Mutating a minibinder against 5-formyltetrahydrofolate cyclo-ligase

The target is 5-formyltetrahydrofolate cyclo-ligase from Burkholderiales: MSPDSPTAIPTGAHGQDRAALRRELLARRERLEDRDTKDAALGAALLRKLIALRPACLGAYCAMRGEFDPLPILAQLARALPGVRFALPVVDARARRMRFVPWMPGDALQAGAYGIDEPAHAAATAEPDTLLVPCVGFVEAGLRLGYGGGYYDRYLAGRSEVYTIGLAYAACELDDLRAEPHDQLLDLILTETGAHGLDADAADSQG

The starting binder has 75 residues: MEEFFEEFEKLAKEGKLSEFAKLLKKFVNEYVKEKVFKGDEEFLKELKEKLEKIVEKAPNIETFLLIVYQILKKR

The predicted pose of the binder on its target:
């Protein structure tokens, strides 16, 4: 049993290998303790933020193993703000791109690229004004470490008006992460212990 | 660069932290990263000087400098 840490991983490896770092963080995420409590805290913080934001179209994601699952929060948001539209990603692995398609809580899902669930009826493309972004790791400034495919970075290139919320567990905070040219800085990163990034609320983030 | 800094100054004077943060994200993602990764030292010096001039109106100077610093560590 390891204590949860809101601080970055204490490895100062020179010449960081992102693949190795991903493996370490993914393993740590798989071994998280008190996950139900953490999910409740992160979900509550996310819901409060989304109600305050009042998105017109919220893009989310279908959680892979170990990720925080935002879909129950979307169901709660739909009840709190009935006019909000939702979208989920559809991955085109050949083009190495994704697009967002309309979806409402309760709509059917099907397996898509990489085994990631997607809406069963992929019709018109949606354009979210707010996007939830899964993070393998992150730093205080709002730079995230993703899975390595660059799908969110490619989607967000040229879409700086989209408000972005990274979702991660506090144990996956990094002390340092060297930026790469295509990395897109996020507006906010939420964890079960607080907020990080440029738009972090002072009440939720005490750095 | 000048049009961004005109708006930065306006938002700083009005104390609009979230709007300042959103504009800074756009500036970094759309403009600064290319210059940093190309090693444009004159741009980086000018950027630092301009940010320092308006930082007293920003609620958290450390947050803004950490963002630029994080990007610069790639060099």
């Amino acid at each position: 049993m390891s204590p949860d840490s809101p601080t970055a991983i204490p490895t100062g490896a020179h010449g960081q290998d992102r693949a190795a770092l991903r493996r370490e963080l993914l393993a740590r995420r798989e071994r998280l303790e008190d996950r139900d409590t953490k999910d409740a805290a992160l979900g509550a913080a996310l819901l409060r933020k989304l109600i305050a934001l009042r998105p017109a179209c919220l893009g989310a994601y279908c959680a892979m193993r170990g990720e925080f699952d935002p879909l129950p929060i979307l169901a709660q948001l739909a009840r709190a703000l009935p006019g909000v539209r939702f979208a989920l990603p559809v991955v085109d692995a050949r083009a190495r791109r994704m697009r967002f398609v309309p979806w409402m809580p309760g709509d059917a899902l099907q397996a898509g690229a990489y085994g990631i669930d997607e809406p069963a009826h992929a019709a018109a493309t949606a354009e979210p004004d707010t996007l939830l972004v899964p993070c393998v790791g992150f730093v205080e400034a709002g730079l995230r470490l993703g899975y390595g495919g660059g799908y969110y970075d490619r989607y967000l290139a040229g879409r700086s008006e989209v408000y972005t919320i990274g979702l991660a567990y506090a144990a996956c905070e990094l002390d340092d992460l060297r930026a790469e040219p295509h990395d897109q800085l996020l507006d906010l990163i939420l964890t079960e212990t607080g907020a990080h990034g440029l738009d972090a609320d002072a009440a939720d983030s005490q750095g | 660069m000048e049009e961004f800094f005109e708006e930065f100054e306006k938002l700083a004077k009005e104390g609009k932290l979230s709007e300042f943060a959103k504009l800074l994200k756009k500036f970094v993602n759309e403009y600064v990263k290319e210059k940093v990764f190309k090693g444009d030292e004159e741009f980086l010096k000018e950027l630092k000087e301009k940010l320092e001039k308006i930082v007293e109106k920003a609620p958290n100077i450390e947050t803004f400098l950490l963002i630029v610093y994080q990007i610069l560590k790639k060099r």

The site consists mostly of loops. It offers hydrophobic side chains at A141, L185 and L198, acidic ones at D176, D187 and D199, and exposed backbone around S160 and from P181 to L185. The binder lays helix 2 across this surface, with helix 4 alongside. All structures here are modeled, so every effect on binding is a prediction rather than a measurement. Each step is compared with the parent, the best design up to that point.

The first step is S18->K, which sharply lowers predicted affinity relative to the parent. In helix 2, S18 hydrogen-bonds to target D199. Lysine might seem a natural partner for an aspartate, but the variant has no reliable modeled placement. A plausible reading is that this spot suits a short hydrogen-bond donor, and that complementary charge cannot make up for a poor fit.

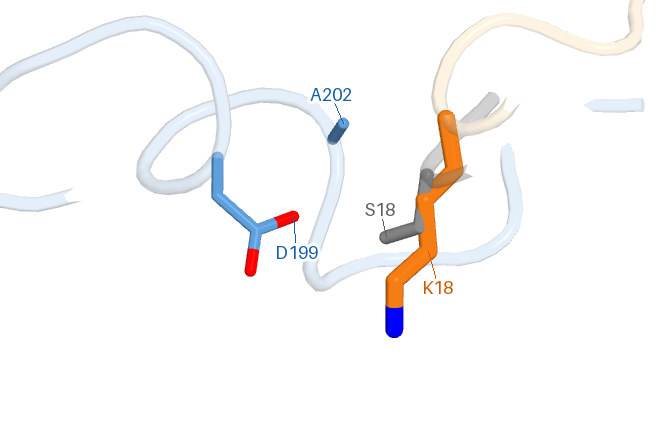
S18->K is shown near target D199 and A202, with the old side chain gray, the new one orange and target residues blue. The close-ups each come from a single predicted structure, whose polar contacts are dashed; only those that persist from model to model count as bonds in the text.

For K25->R/F37->M, the predicted verdict is strongly detrimental. Binder K25 forms a salt bridge with target D187, hydrogen-bonds to the backbone of S160 and V162, and rests against L185, L186 and L198. Farther along helix 2, F37 covers target A179, E180 and P181. Arginine keeps the charge and methionine the hydrophobicity, so shape may matter, but the binding geometry is uncertain and neither mutation can be blamed alone.

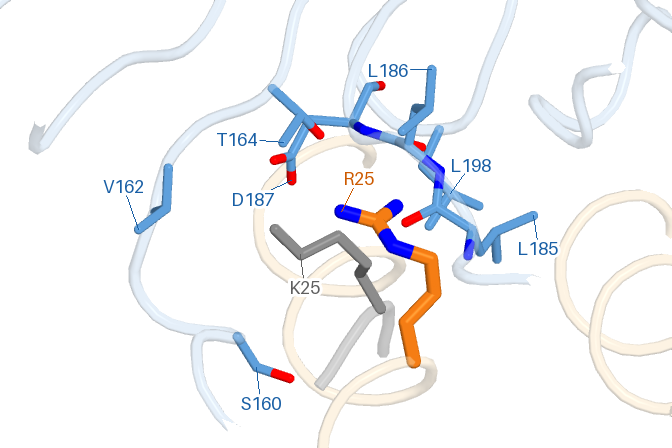
K25->R is overlaid on the parent's pose among target S160, V162, L185, D187 and L198.

K26->T is predicted to make the binder bind much worse. K26, in helix 2, lies against target S160, and the variant cannot be placed with confidence. That modest contact hardly explains so large an effect. Threonine is shorter and branches close to the backbone, so it may both lose reach and destabilize the helix.

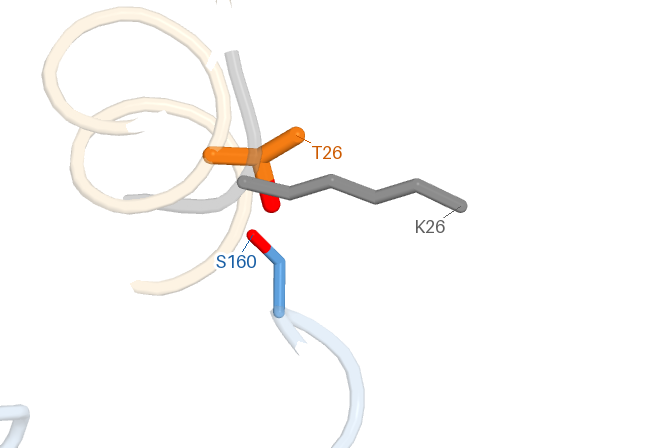
K26->T is shown beside target S160.

Within helix 2, L24->A/K25->Y/N29->S disfavors binding in the model. In the parent, L24 meets target L198, while N29 lies against target Q184 and L185 and hydrogen-bonds to the L185 backbone. No dependable complex emerges. The two shortened side chains may fail to reach their partners, and tyrosine cannot supply the charge of K25, though these effects are not separable.

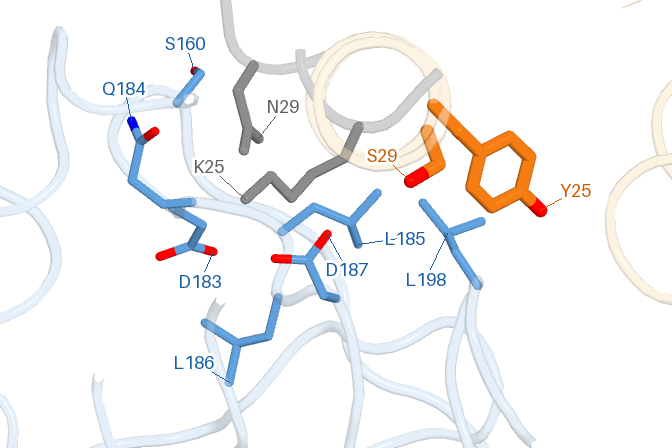
K25->Y/N29->S is overlaid on the parent's pose near target S160, Q184, L185, D187 and L198.

If the binder takes on N29->L/Q70->L, its engagement with the target will likely be severely impaired. Q70, in helix 4, hydrogen-bonds to target D176 and the backbone of L177, much as binder N29 does to the backbone of L185. Leucine side chains cannot make such bonds. Losing either amide could account for the result, but the variant's position is too uncertain to tell.

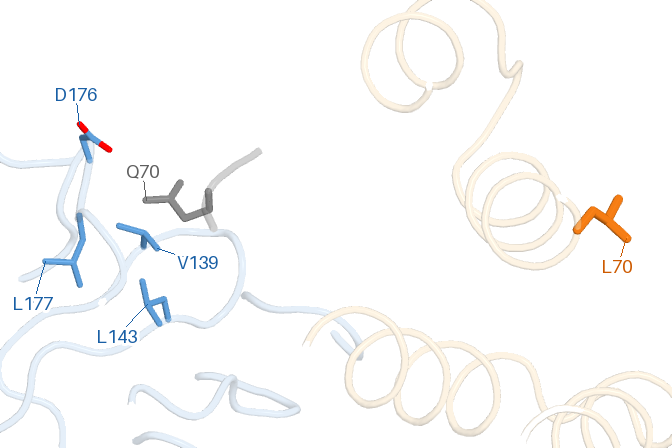
Q70->L is overlaid on the parent's pose near target L143, D176 and L177.

With the parent as the baseline, F37->E greatly lowers computed affinity. The binder loses the ring that covers target A179, E180 and P181, and no convincing bound arrangement remains. Aromatic rings often stack well on proline, whereas glutamate offers little nonpolar surface and would probably bring negative charge close to target E180.

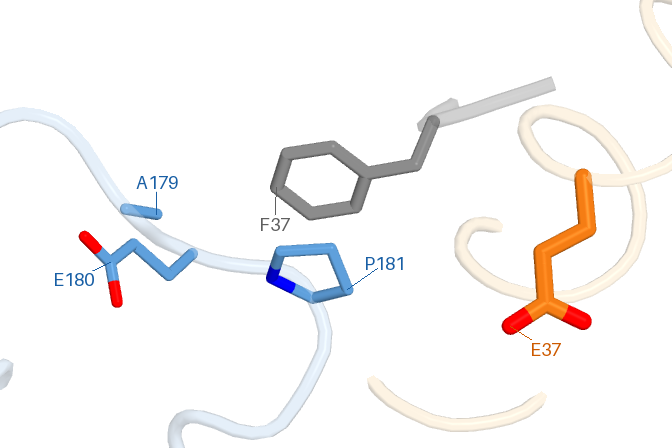
F37->E is overlaid on the parent's pose against target A179, E180 and P181.

The modeled verdict on K25->Y/L66->I/Q70->F is highly detrimental. Aromatic rings replace both the lysine that pairs with target D187 and the glutamine that bonds to target D176, while binder L66 in helix 4 only grazes target A141 in the parent. There is no trustworthy structure to interpret, but both variants containing Y25 fare poorly, which is consistent with a preference for lysine there.

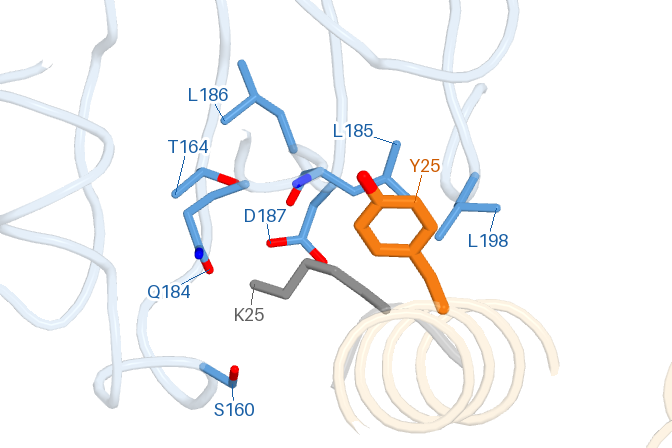
K25->Y is overlaid on the parent's pose among target S160, L185, D187 and L198.

K22->R/E46->K is predicted to make the binder bind better. In helix 2, R22 keeps the lysine's contact with target Y163 and adds a hydrogen bond to the backbone of E161, as the binder shifts on the site. Arginine's flat, donor-rich end suits both roles. Position 46 in helix 3 makes no lasting contact, although its charge reversal could help near an acidic site, so credit cannot be assigned. Both mutations enter the new parent.

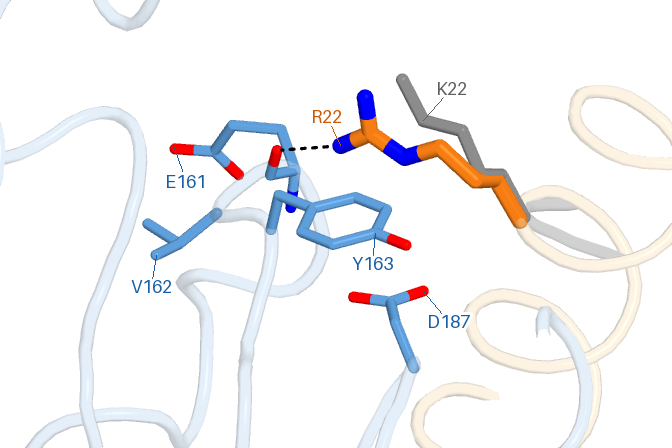
K22->R is shown with target E161, V162, Y163 and D187.

S18->V, in helix 2, disfavors predicted binding. The hydrogen bond to target D199 gives way to nonpolar contact with A202, and the binder moves. Since lysine and valine both fall short of serine, the small hydroxyl side chain appears to be what this position needs. The parent keeps S18.

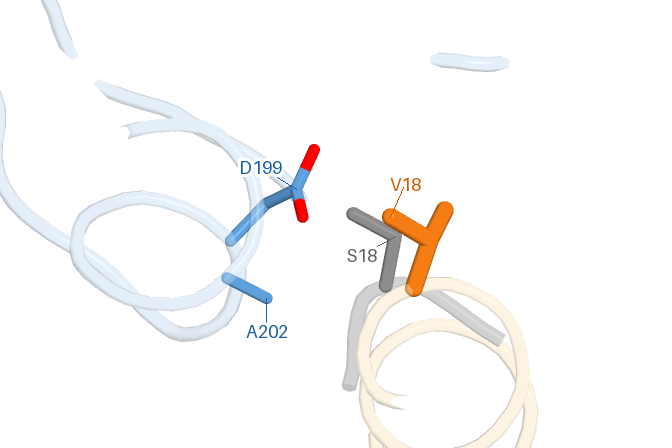
S18->V is shown near target D199 and A202.

With K33->S/K73->W/R75->Y, engagement is expected to be impaired. K33 reaches from helix 2 to hydrogen-bond with the backbone of target P181 and D183, whereas serine only brushes P181. In the binder's terminal loop, W73 loses the lysine's faint contact with target R178, and Y75 just reaches target D176. The binder shifts, bringing its F64 onto target L198 and its K74 onto target D176. These gains apparently do not cover the losses, of which the K33 bonds seem the most serious.

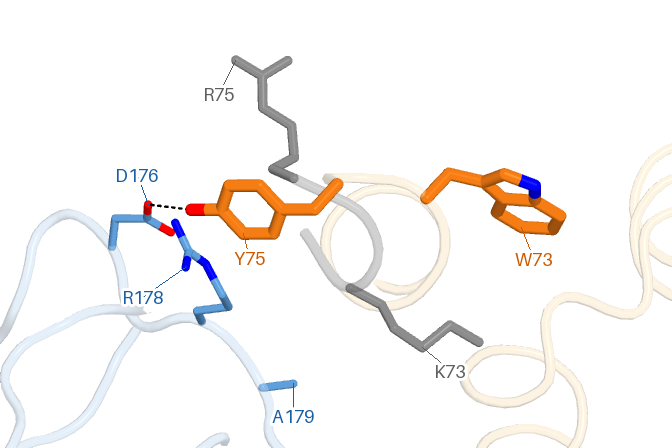
K73->W/R75->Y is shown near target D176, R178 and A179.

Relative to the parent, T63->E raises predicted affinity. In this parent, T63 of helix 4 has no persistent target contact. The glutamate sits near the like-charged target D201, and binder R22 loses its bond to target E161, so neither change explains the gain. However, the binder resettles with F64 against target L198 and I71 against target A141, which suggests an indirect benefit through hydrophobic packing. E63 is carried forward.

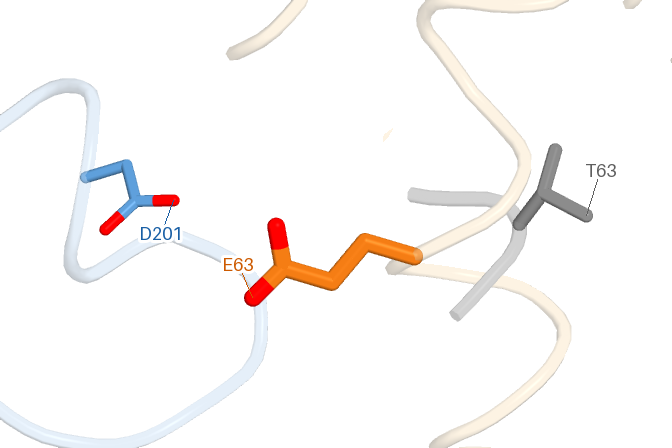
T63->E is shown beside target D201.

For N29->D/K33->H/V68->L, the computed verdict is strongly detrimental. In the parent, N29 and K33 hydrogen-bond to the target backbone at L185 and D183, respectively, and V68 in helix 4 lightly touches target L198. The variant finds no well-defined position. Aspartate lacks asparagine's donor group, and histidine is shorter than lysine and mostly uncharged, so a weaker hold on this loop is a reasonable inference, though L68 may contribute.

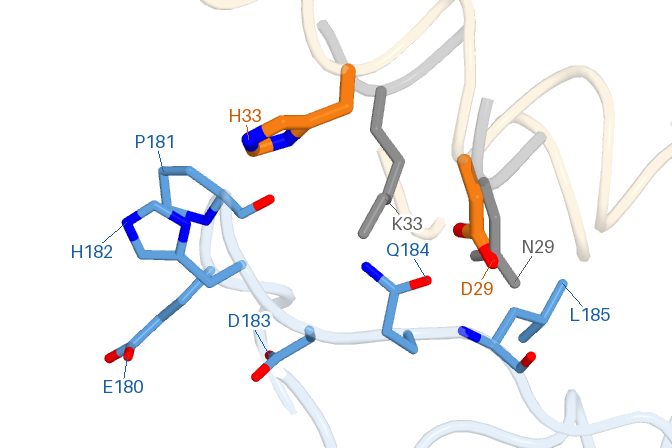
N29->D/K33->H is overlaid on the parent's pose along target E180 to L185.

In the model, L51->F/I61->V/K74->I makes the binder bind better. Positions 51 in helix 3 and 61 in helix 4 have no sustained target contact before or after. In the terminal loop, I74 gives up the salt bridge to target D176, and binder K73 takes it over. This exchange does not clearly explain the improvement, which might instead come from packing within the binder. All three mutations join the parent.

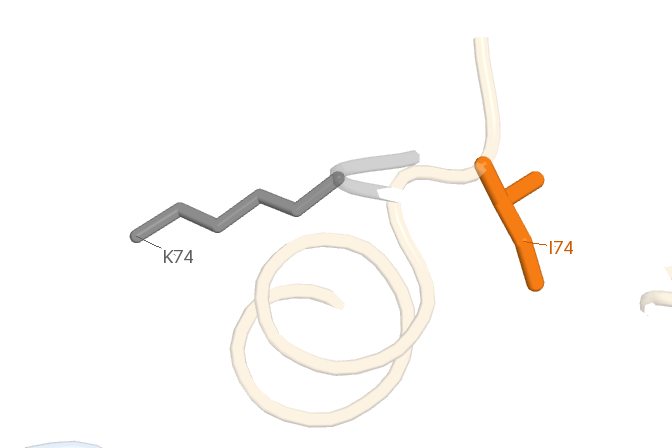
K74->I is shown with the old binder laid onto the new pose and no target residue close enough to draw.

K50->R, in helix 3, has an essentially neutral influence on predicted binding. Neither side chain engages the target consistently, and the positive charge is conserved, which probably leaves the interface undisturbed. The parent retains K50.

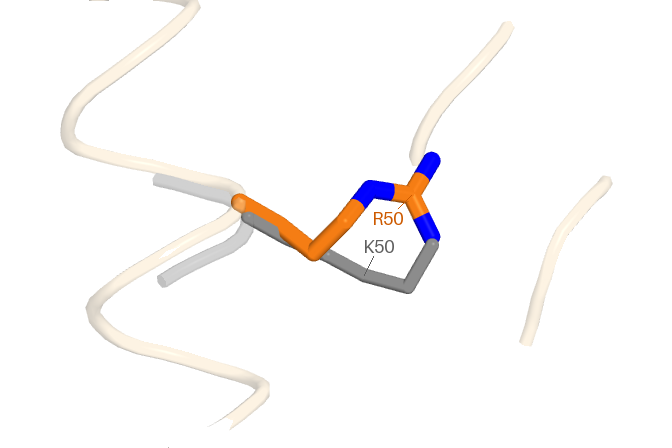
K50->R is shown with no target residue near enough to draw.

If the binder takes on E30->D/F64->L/I71->A, its engagement will likely be enhanced. In helix 2, D30 keeps the hydrogen bond to target S160 with less packing, and binder K26 gains its own bond to that serine. In helix 4, L64 still meets target L198, while A71 trades the isoleucine's packing against target A141 and L185 for glancing contact with A141, L143, L177 and A179. All three side chains shrink, which may let the helices seat more comfortably. They are carried forward together.

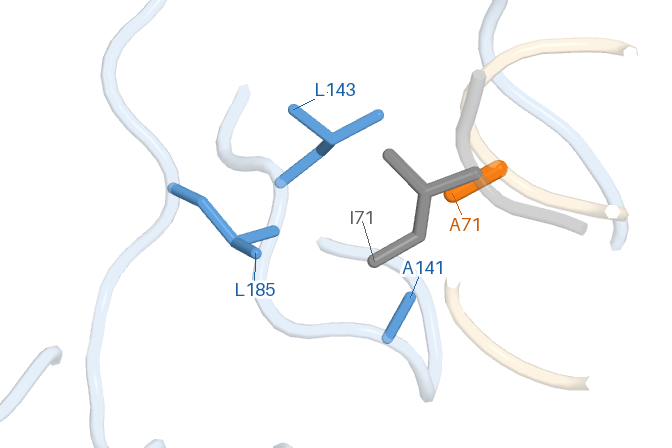
I71->A is shown near target A141, L143 and L185.

Against this parent, R22->H/K25->R/K33->E sharply lowers predicted affinity. These helix 2 positions supply the packing on target Y163, the salt bridge to D187 and the backbone bonds around S160 and D183. The variant has no reliable placement. Glutamate cannot donate the bonds that K33 makes and may be repelled by target D183. R25 again appears in a much poorer variant, though never on its own.

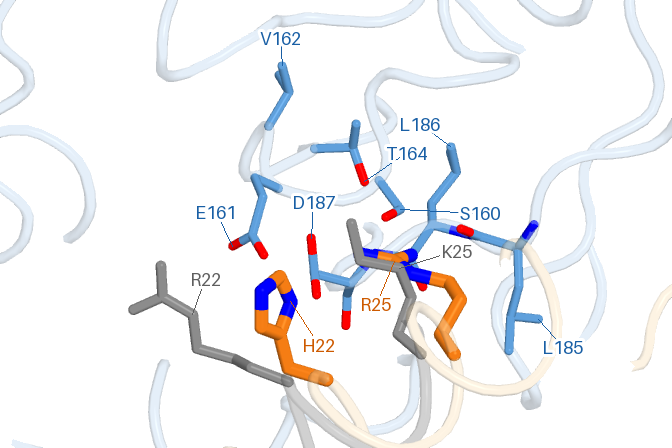
R22->H/K25->R is overlaid on the parent's pose near target S160, E161, V162, L185 and D187.

The best design carries K22->R/E30->D/E46->K/L51->F/I61->V/T63->E/F64->L/I71->A/K74->I and is predicted to bind far better than the start, with a confidently modeled interface. Its sequence is: MEEFFEEFEKLAKEGKLSEFARLLKKFVNDYVKEKVFKGDEEFLKKLKEKFEKIVEKAPNVEELLLIVYQALKIR

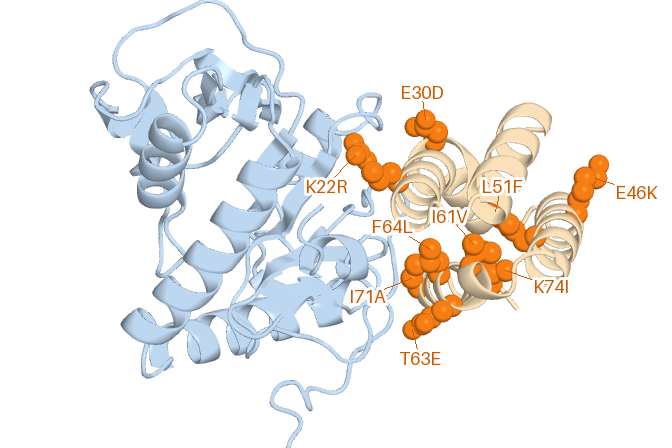
The final complex shows the target in pale blue, the binder in pale orange and the side chains that differ from the start as orange spheres.

The predictions favor a binder whose helix 2 offers hydrogen-bond donors of suitable length to the target's loops. That means serine at 18 for target D199, lysine at 25 for D187 and the nearby backbone, asparagine at 29 for the L185 backbone, and lysine at 33 for the backbone of P181 and D183. Binder K26 and D30 share target S160, and R22 rests on target Y163. In the terminal loop, a lysine pairs with target D176.

They also favor nonpolar cover for the hydrophobic patches. Binder A21, L24, L64, I67 and V68 surround target L198, V28 meets target L185, and the ring of F37 lies over target A179 to P181. Smaller side chains at 64 and 71 are favored as part of a group, and glutamate at 63 helps by itself, apparently indirectly.

The clearest things to avoid, each tested alone, are lysine or valine at 18, threonine at 26 and glutamate at 37. Every variant that replaces K25, N29 or K33 is also predicted to bind worse, so these residues are best kept, although that evidence comes only from combined mutations.